# Reading a minibinder's interface with KaiB, edit by edit

KaiB is a circadian clock protein, best known from cyanobacteria. The site considered here centres on a largely hydrophobic loop, bordered by helix and strand residues that include positively charged side chains.

Target sequence: MSDDKGLEKGQAPDEGAEADLDPNHYHLRLYVAGQTAKSLAATANLRRFCEEHLAGRYDIEVIDLMKNPKLAAGDQILAIPTLVRRLPSPLKRIIGDLSNTEKVLVGLDIRPKDAP

Starting binder sequence: SPDAEALAAFIKFLEPAAKQNPESAEIAREFKKIAEGSGTRKEALAGVKKYLAEQGLDFENYQVVVLKYLQ

Predicted complex (target, then binder):
Amino acid sequence: MSDDKGLEKGQAPDEGAEADLDPNHYHLRLYVAGQTAKSLAATANLRRFCEEHLAGRYDIEVIDLMKNPKLAAGDQILAIPTLVRRLPSPLKRIIGDLSNTEKVLVGLDIRPKDAP
Amino acid sequence: SPDAEALAAFIKFLEPAAKQNPESAEIAREFKKIAEGSGTRKEALAGVKKYLAEQGLDFENYQVVVLKYLQ
Repeated sequence: MSDDKGLEKGQAPDEGAEADLDPNHYHLRLYVAGQTAKSLAATANLRRFCEEHLAGRYDIEVIDLMKNPKLAAGDQILAIPTLVRRLPSPLKRIIGDLSNTEKVLVGLDIRPKDAP
Repeated sequence: SPDAEALAAFIKFLEPAAKQNPESAEIAREFKKIAEGSGTRKEALAGVKKYLAEQGLDFENYQVVVLKYLQ
């Protein structure tokens, strides 16, 4: 049981930007609006997608715009749910509940780990 | 007027999104065109709903953002 994470605030995560340039590691953000059926479905579908296609090489951050609506403007989010691949560059966006795996693969330009 | 102010705010919000990748930029450009051609928030909202339906897109995915400006 880890109880130490938040106690040492001396580490700056912004130096991770060089590690975040790994073209095989995907930094994903999912914008949702509360606990609606579409938001819950998008979240579940994203987790299943990532474990099947990106195991060991992804992060997911879930942003609830009911808690901070101003983030929609800053990240230019027109629709919810929206999945954003922040890294690798460039940004990619997919709107909806993420139920179509092929559309997610193509829309995020996901490369198989062992593809030449 | 309150409608003109709300429509201008929506247009201003849409401008950066209209410059993104072609798929989202097209939707943002069309929302902007609809707002520019509308005299009231009700007209703009009806136009946005009509456009999304014509594209086979679900208004429910857009409503949180759209209603922030047009309700």

All structures and outcomes here come from computer prediction, not measurement.

At the start, binder Phe13, Ile27, Tyr62 and Val65 surround target Leu78. Binder helix 1 lies against target Gln76, while helix 4 reaches target Lys38 and Ile80. Each trial edits the reference, the best design so far, which is initially the starting binder.

## Ala17Leu + Tyr62Phe

What happens when a helix 1 alanine grows and a helix 4 tyrosine loses its hydroxyl? The pair is expected to hurt and is dropped. In the reference, binder Ala17 touches target Gln76, and binder Tyr62 rests on target Leu78, Ala79 and Ile95. The variant cannot be placed reliably, so contacts do not reveal which edit is responsible.

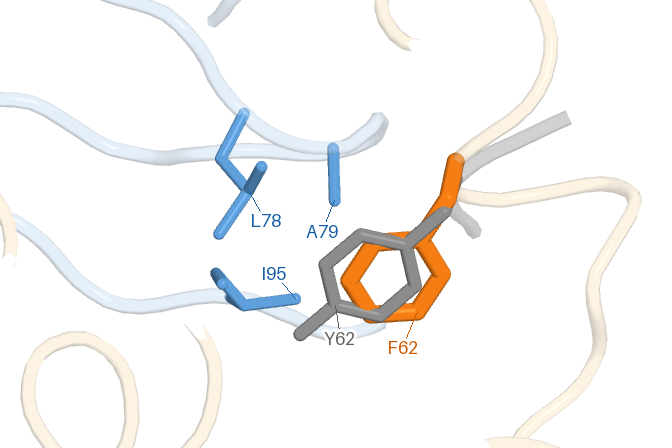
Tyr62Phe near target Leu78, Ala79 and Ile95, with the old side chain gray, the new one orange and target residues blue. Throughout, dashed lines are the polar contacts of just the one model drawn; the text follows the consensus of the predictions, so the two can differ.

## Gln20Asn + Asn61Asp

How does a shorter amide fare alongside a new negative charge? Little change is expected, and the reference stays. Binder Asp61 turns a hydrogen bond with target Lys38 into a salt bridge, while binder Asn20 loses glutamine's hydrogen bonds to target Gln76 and Arg93. Gain and loss may cancel.

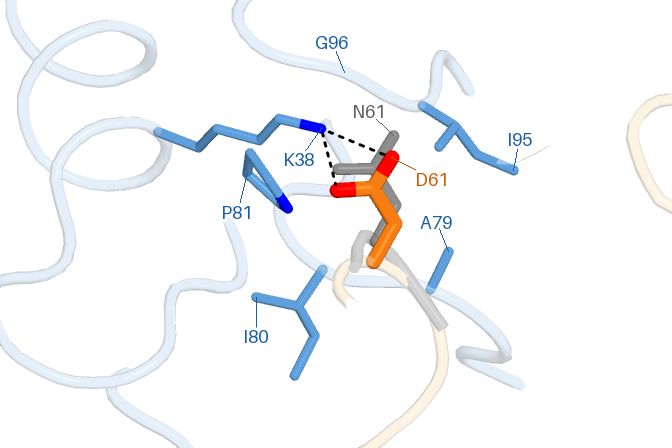
Asn61Asp with target Lys38, Ile80 and Ile95.

## Ala28Glu + Tyr62Thr

What about an acid in helix 2 and a small polar residue in helix 4? They are expected to hurt badly. Binder Ala28 only grazes target Leu78, which binder Tyr62 covers. No dependable arrangement emerges for the variant, but removing the ring and bringing charge near leucine could both spoil hydrophobic packing.

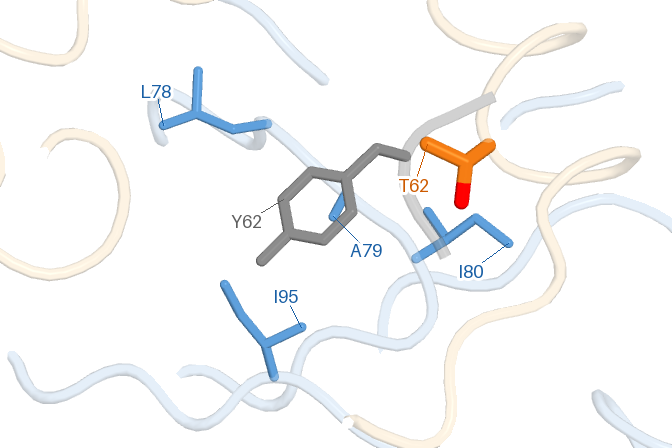
Tyr62Thr beside target Leu78, Ala79, Ile80 and Ile95.

## Asn61Asp + Lys68His

What if the aspartate comes with a histidine further along helix 4? This is expected to help greatly and becomes the reference. Binder Asp61 forms a salt bridge with target Lys38, taking over from binder Asp58, and keeps the backbone hydrogen bond to target Ile80. Where lysine only brushed target Pro69, binder His68 lies against both Pro69 and Lys70. Binder Phe13 also gains target Ala72, and binder Val64 gains target Leu65. Histidine may supply the benefit, or aspartate may help when binder Gln20 is intact.

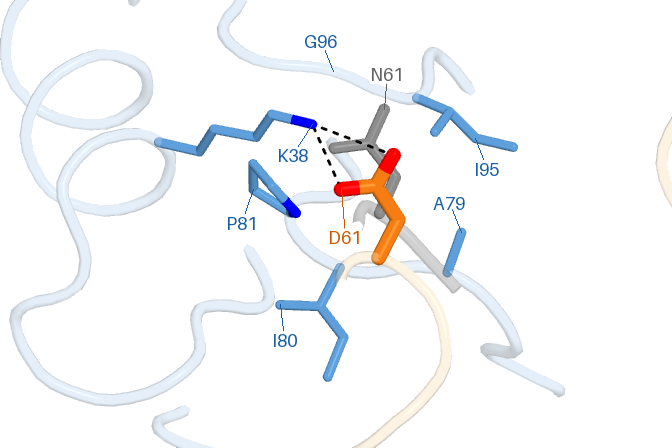
Asn61Asp among target Lys38, Ala79 and Ile80.

## Leu14Glu + Ala28Arg

How does the binder take opposite charges in helices 1 and 2? They are expected to hurt severely. Both original residues lightly touch target Leu78, and the variant has no trustworthy placement. Charged groups probably pay too much to shed water in these nonpolar surroundings.

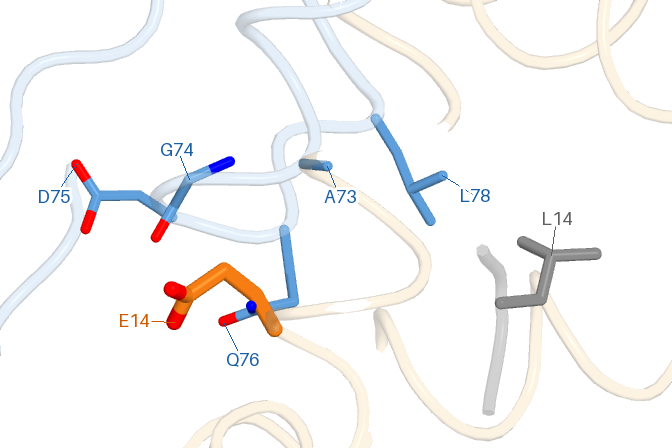
Leu14Glu, overlaid on the reference pose, near target Ala73, Gln76 and Leu78.

## Ile27Met + Ala28Trp + His68Trp

What do a methionine and two tryptophans bring? The set is expected to hurt greatly. In the reference, binder Ile27 and, marginally, Ala28 meet target Leu78, while binder His68 meets target Pro69 and Lys70. The new contacts are uncertain; crowding at binder position 28 is one possible cause.

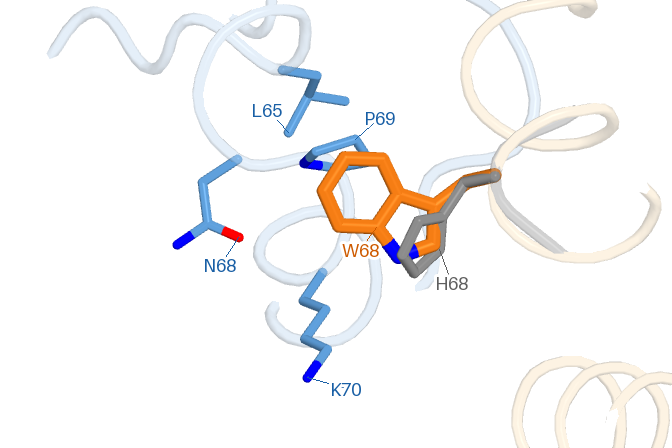
His68Trp, overlaid on the reference pose, by target Pro69 and Lys70.

## Phe13Ile + Val64Ser + Val65Phe

Suppose helix 1 loses a ring, while helix 4 gains a ring and a serine? These edits are expected to hurt substantially. Binder Ile13 retains only a faint touch on target Ala73, where phenylalanine covered Ala72, Ala73 and Leu78. Binder Ser64 largely gives up valine's packing with target Leu65, Met66 and Ile80. The binder shifts, and its Phe65 meets target Leu78 while its Asn21 gains hydrogen bonds, apparently too little compensation.

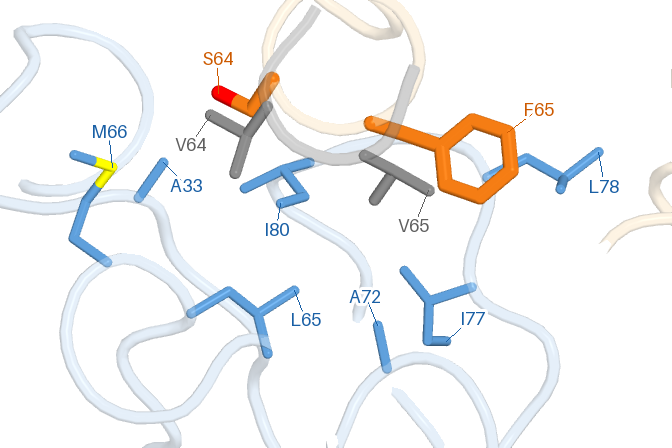
Val64Ser + Val65Phe with target Leu65, Met66, Leu78 and Ile80.

## Ala28Tyr + Tyr62Met + Val64Leu

How does redistributing bulk across helices 2 and 4 turn out? It is expected to hurt badly, leaving no credible pose. Flexible methionine may poorly replace the binder's ring on target Leu78 and Ala79. Leucine may also misfit valine's place by target Leu65, Met66 and Ile80, and binder Tyr28 may lack room.

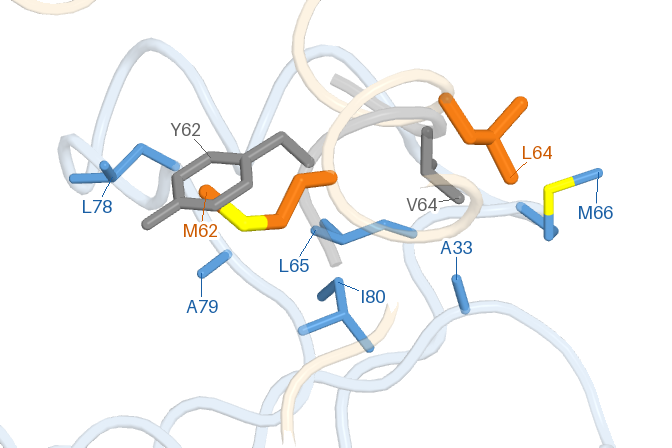
Tyr62Met + Val64Leu near target Leu65, Met66, Leu78 and Ala79.

## Ala17His + Glu23Phe

What follows from adding rings to helix 1 and the next loop? The combination is expected to hurt greatly. Binder His17 extends alanine's contact with target Gln76 to Ile77 and Leu78, and hydrogen-bonds to the Gln76 backbone. Binder Phe23 reaches target Ile95, where glutamate had no stable partner. These added contacts do not explain the loss.

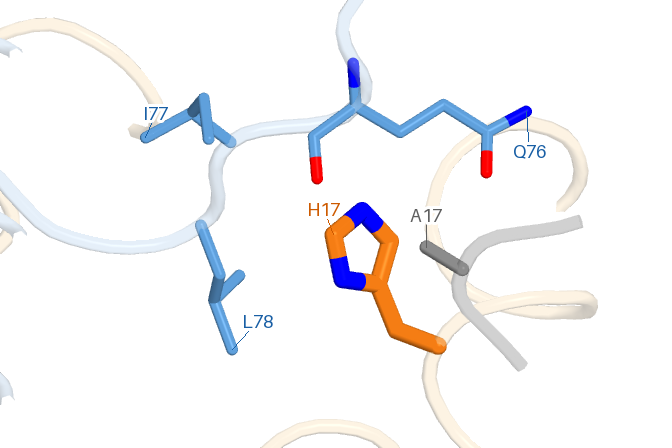
Ala17His beside target Gln76, Ile77 and Leu78.

## Glu23Lys + Val65Met

And a charge reversal in the loop, with a longer side chain in helix 4? Together they are expected to hurt severely. Binder position 23 has no lasting target contact either way. Binder Met65 presses on target Ala72, Leu78 and Ile80, which valine only skimmed, while binder Phe13 loses target Ala73. Methionine may crowd that ring, or lysine may suit this positively charged site poorly.

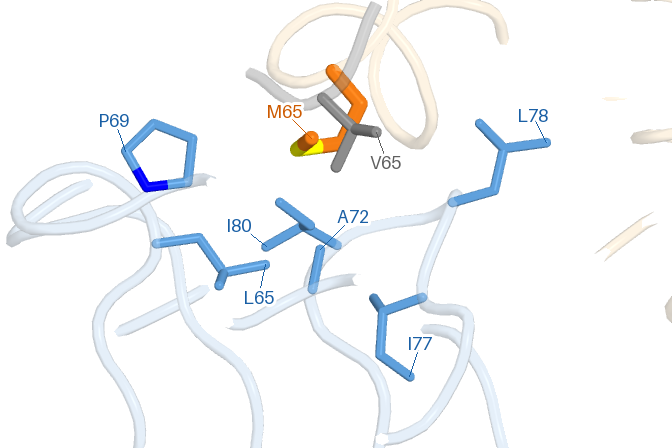
Val65Met among target Ala72, Leu78 and Ile80.

## Ala17Leu + Asp61Thr + Tyr62Met

What if threonine replaces the aspartate, accompanied by leucine and methionine? The trio is expected to hurt badly. Threonine cannot keep the salt bridge to target Lys38, methionine removes the ring from target Leu78 and Ala79, and leucine adds bulk by target Gln76. With the variant's position unresolved, none can be singled out.

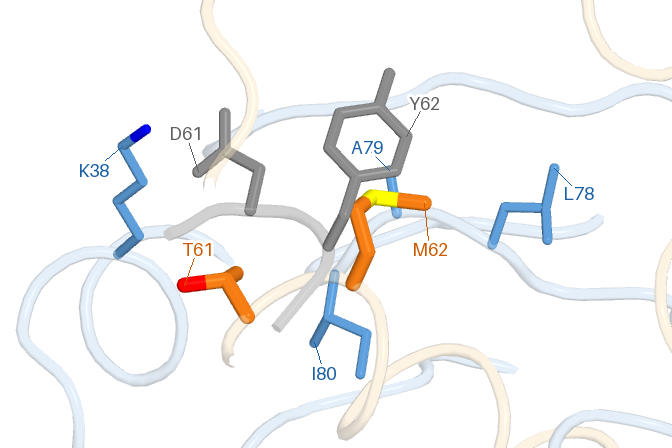
Asp61Thr + Tyr62Met, overlaid on the reference pose, with target Lys38, Leu78, Ala79 and Ile80.

## Gln20Glu + Ile27Val + His68Tyr

How do an acid, a smaller branched residue and a larger ring combine? They are expected to help, and all enter the reference. Binder position 20 trades its hydrogen bond with target Gln76 for one from its backbone to target Arg93. Binder Val27 keeps the contact with target Leu78, and binder Tyr68 those with target Pro69 and Lys70. Binder Asn21 and Glu23 now lean on target Arg93, and Asn21 bonds to the target's Gln76 backbone, so a better-seated loop may contribute.

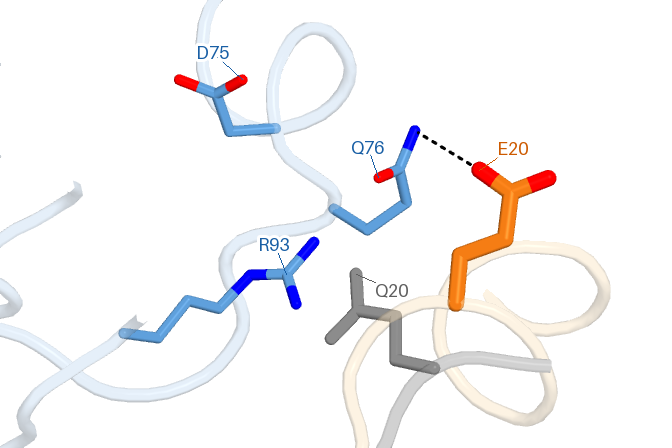
Gln20Glu with target Asp75, Gln76 and Arg93.

## Ala17Val + Tyr68His

What comes of valine in helix 1 and histidine's return? This pair is expected to help and is carried forward. Binder Val17 keeps target Gln76 and adds Leu78, while binder His68 holds target Pro69 but lets go of Lys70. Compact extra packing on the leucine is a plausible reason, though the edits are not separated.

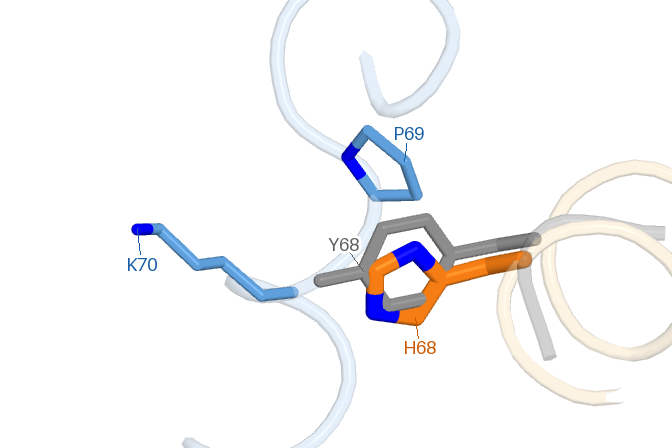
Tyr68His beside target Pro69 and Lys70.

## Pro16Ser + Glu20Asn

What do two neutral, polar replacements in helix 1 do? They are expected to make little difference and are not kept. Binder Ser16, like proline, hardly reaches target Gln76. Binder Asn20 touches that glutamine and preserves the backbone bond to target Arg93, which suggests the negative charge is dispensable.

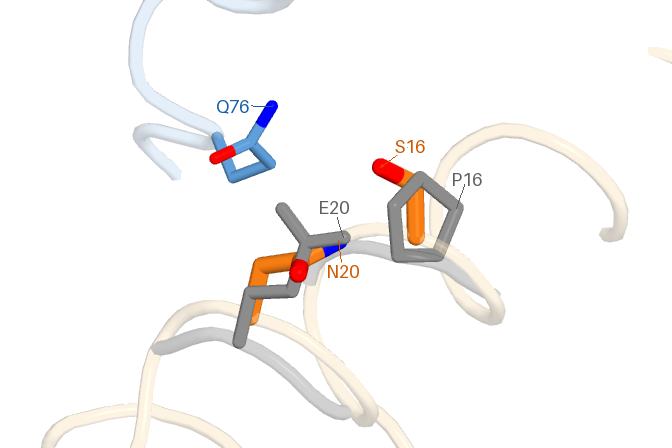
Pro16Ser + Glu20Asn next to target Gln76.

## Leu14Phe + Ala28Met

How do larger hydrophobic residues fare in helices 1 and 2? They are expected to hurt greatly. Binder Leu14 now sits against target Leu78, with binder Ala28 at its fringe. The variant yields no reliable complex, perhaps because this space is already full.

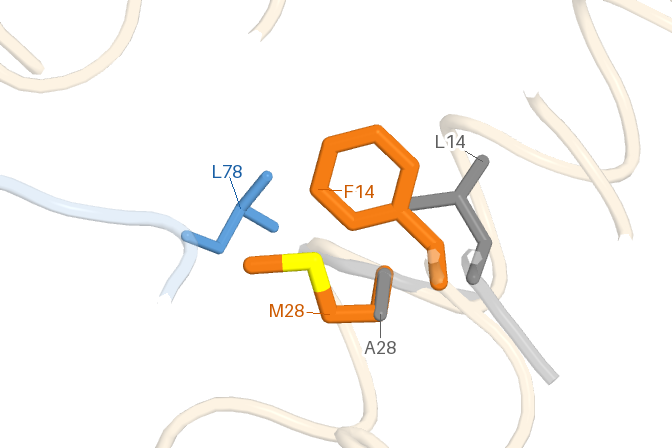
Leu14Phe + Ala28Met, overlaid on the reference pose, around target Leu78.

## Asp61Met + His68Tyr

What if helix 4 takes methionine and tyrosine? No clear change is expected, so the reference stands. Binder Met61 loses the salt bridge but lies along target Lys38 and Ile80, keeping the backbone bond to the latter. Binder Tyr68 adds target Lys70 to its Pro69 contact. Packing may compensate for the lost charge pair.

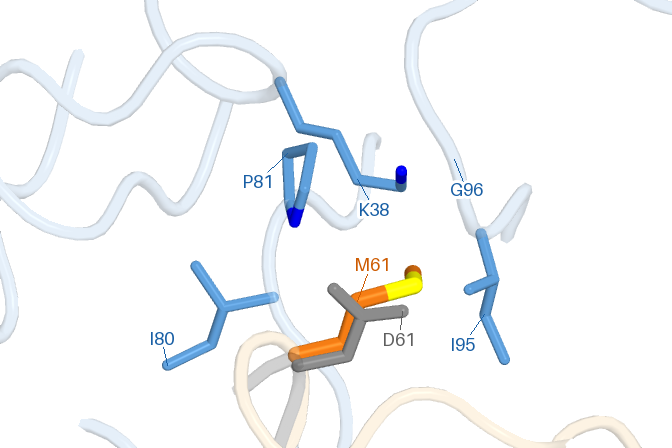
Asp61Met with target Lys38, Ile80 and Ile95.

## What KaiB wants from a binder

The best design carries Ala17Val + Gln20Glu + Ile27Val + Asn61Asp + Lys68His. It is predicted to be far better than the start, with a confidently modelled interface.

Final sequence: SPDAEALAAFIKFLEPVAKENPESAEVAREFKKIAEGSGTRKEALAGVKKYLAEQGLDFEDYQVVVLHYLQ

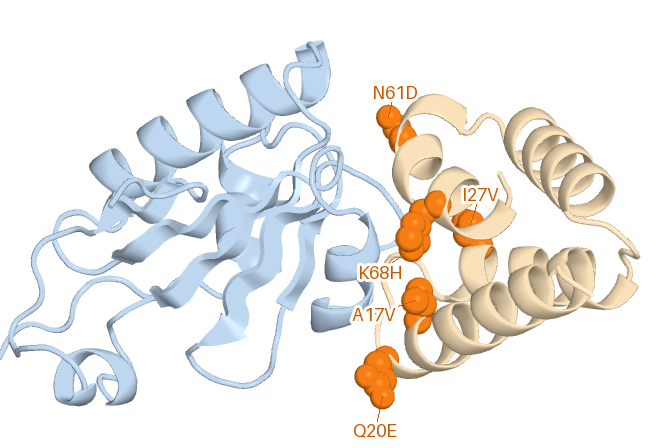
The final complex, with the target pale blue, the binder pale orange and side chains that differ from the start as orange spheres.

The predictions favor a snug hydrophobic enclosure for target Leu78, built from binder Leu14, compact valines at 17, 27 and 65, and the rings of Phe31 and Tyr62. Alongside it, aromatic binder Phe13 covers target Ala72 and Ala73, and binder Val64 meets target Leu65, Met66 and Ile80.

At the edges, they favor backbone hydrogen bonds from binder position 20 to target Arg93 and from binder position 61 to target Ile80. Side chains there appear more flexible in identity: glutamate or asparagine at 20, and aspartate or methionine at 61, beside target Lys38. Histidine or tyrosine at binder position 68 suits target Pro69.

They disfavor variants that put bulk or charge at binder positions 14 and 28, replace binder Phe13, Tyr62 or Val64, or go beyond valine's size at 17 or 65. Each warning rests on combined edits, and added contacts alone do not ensure a better prediction.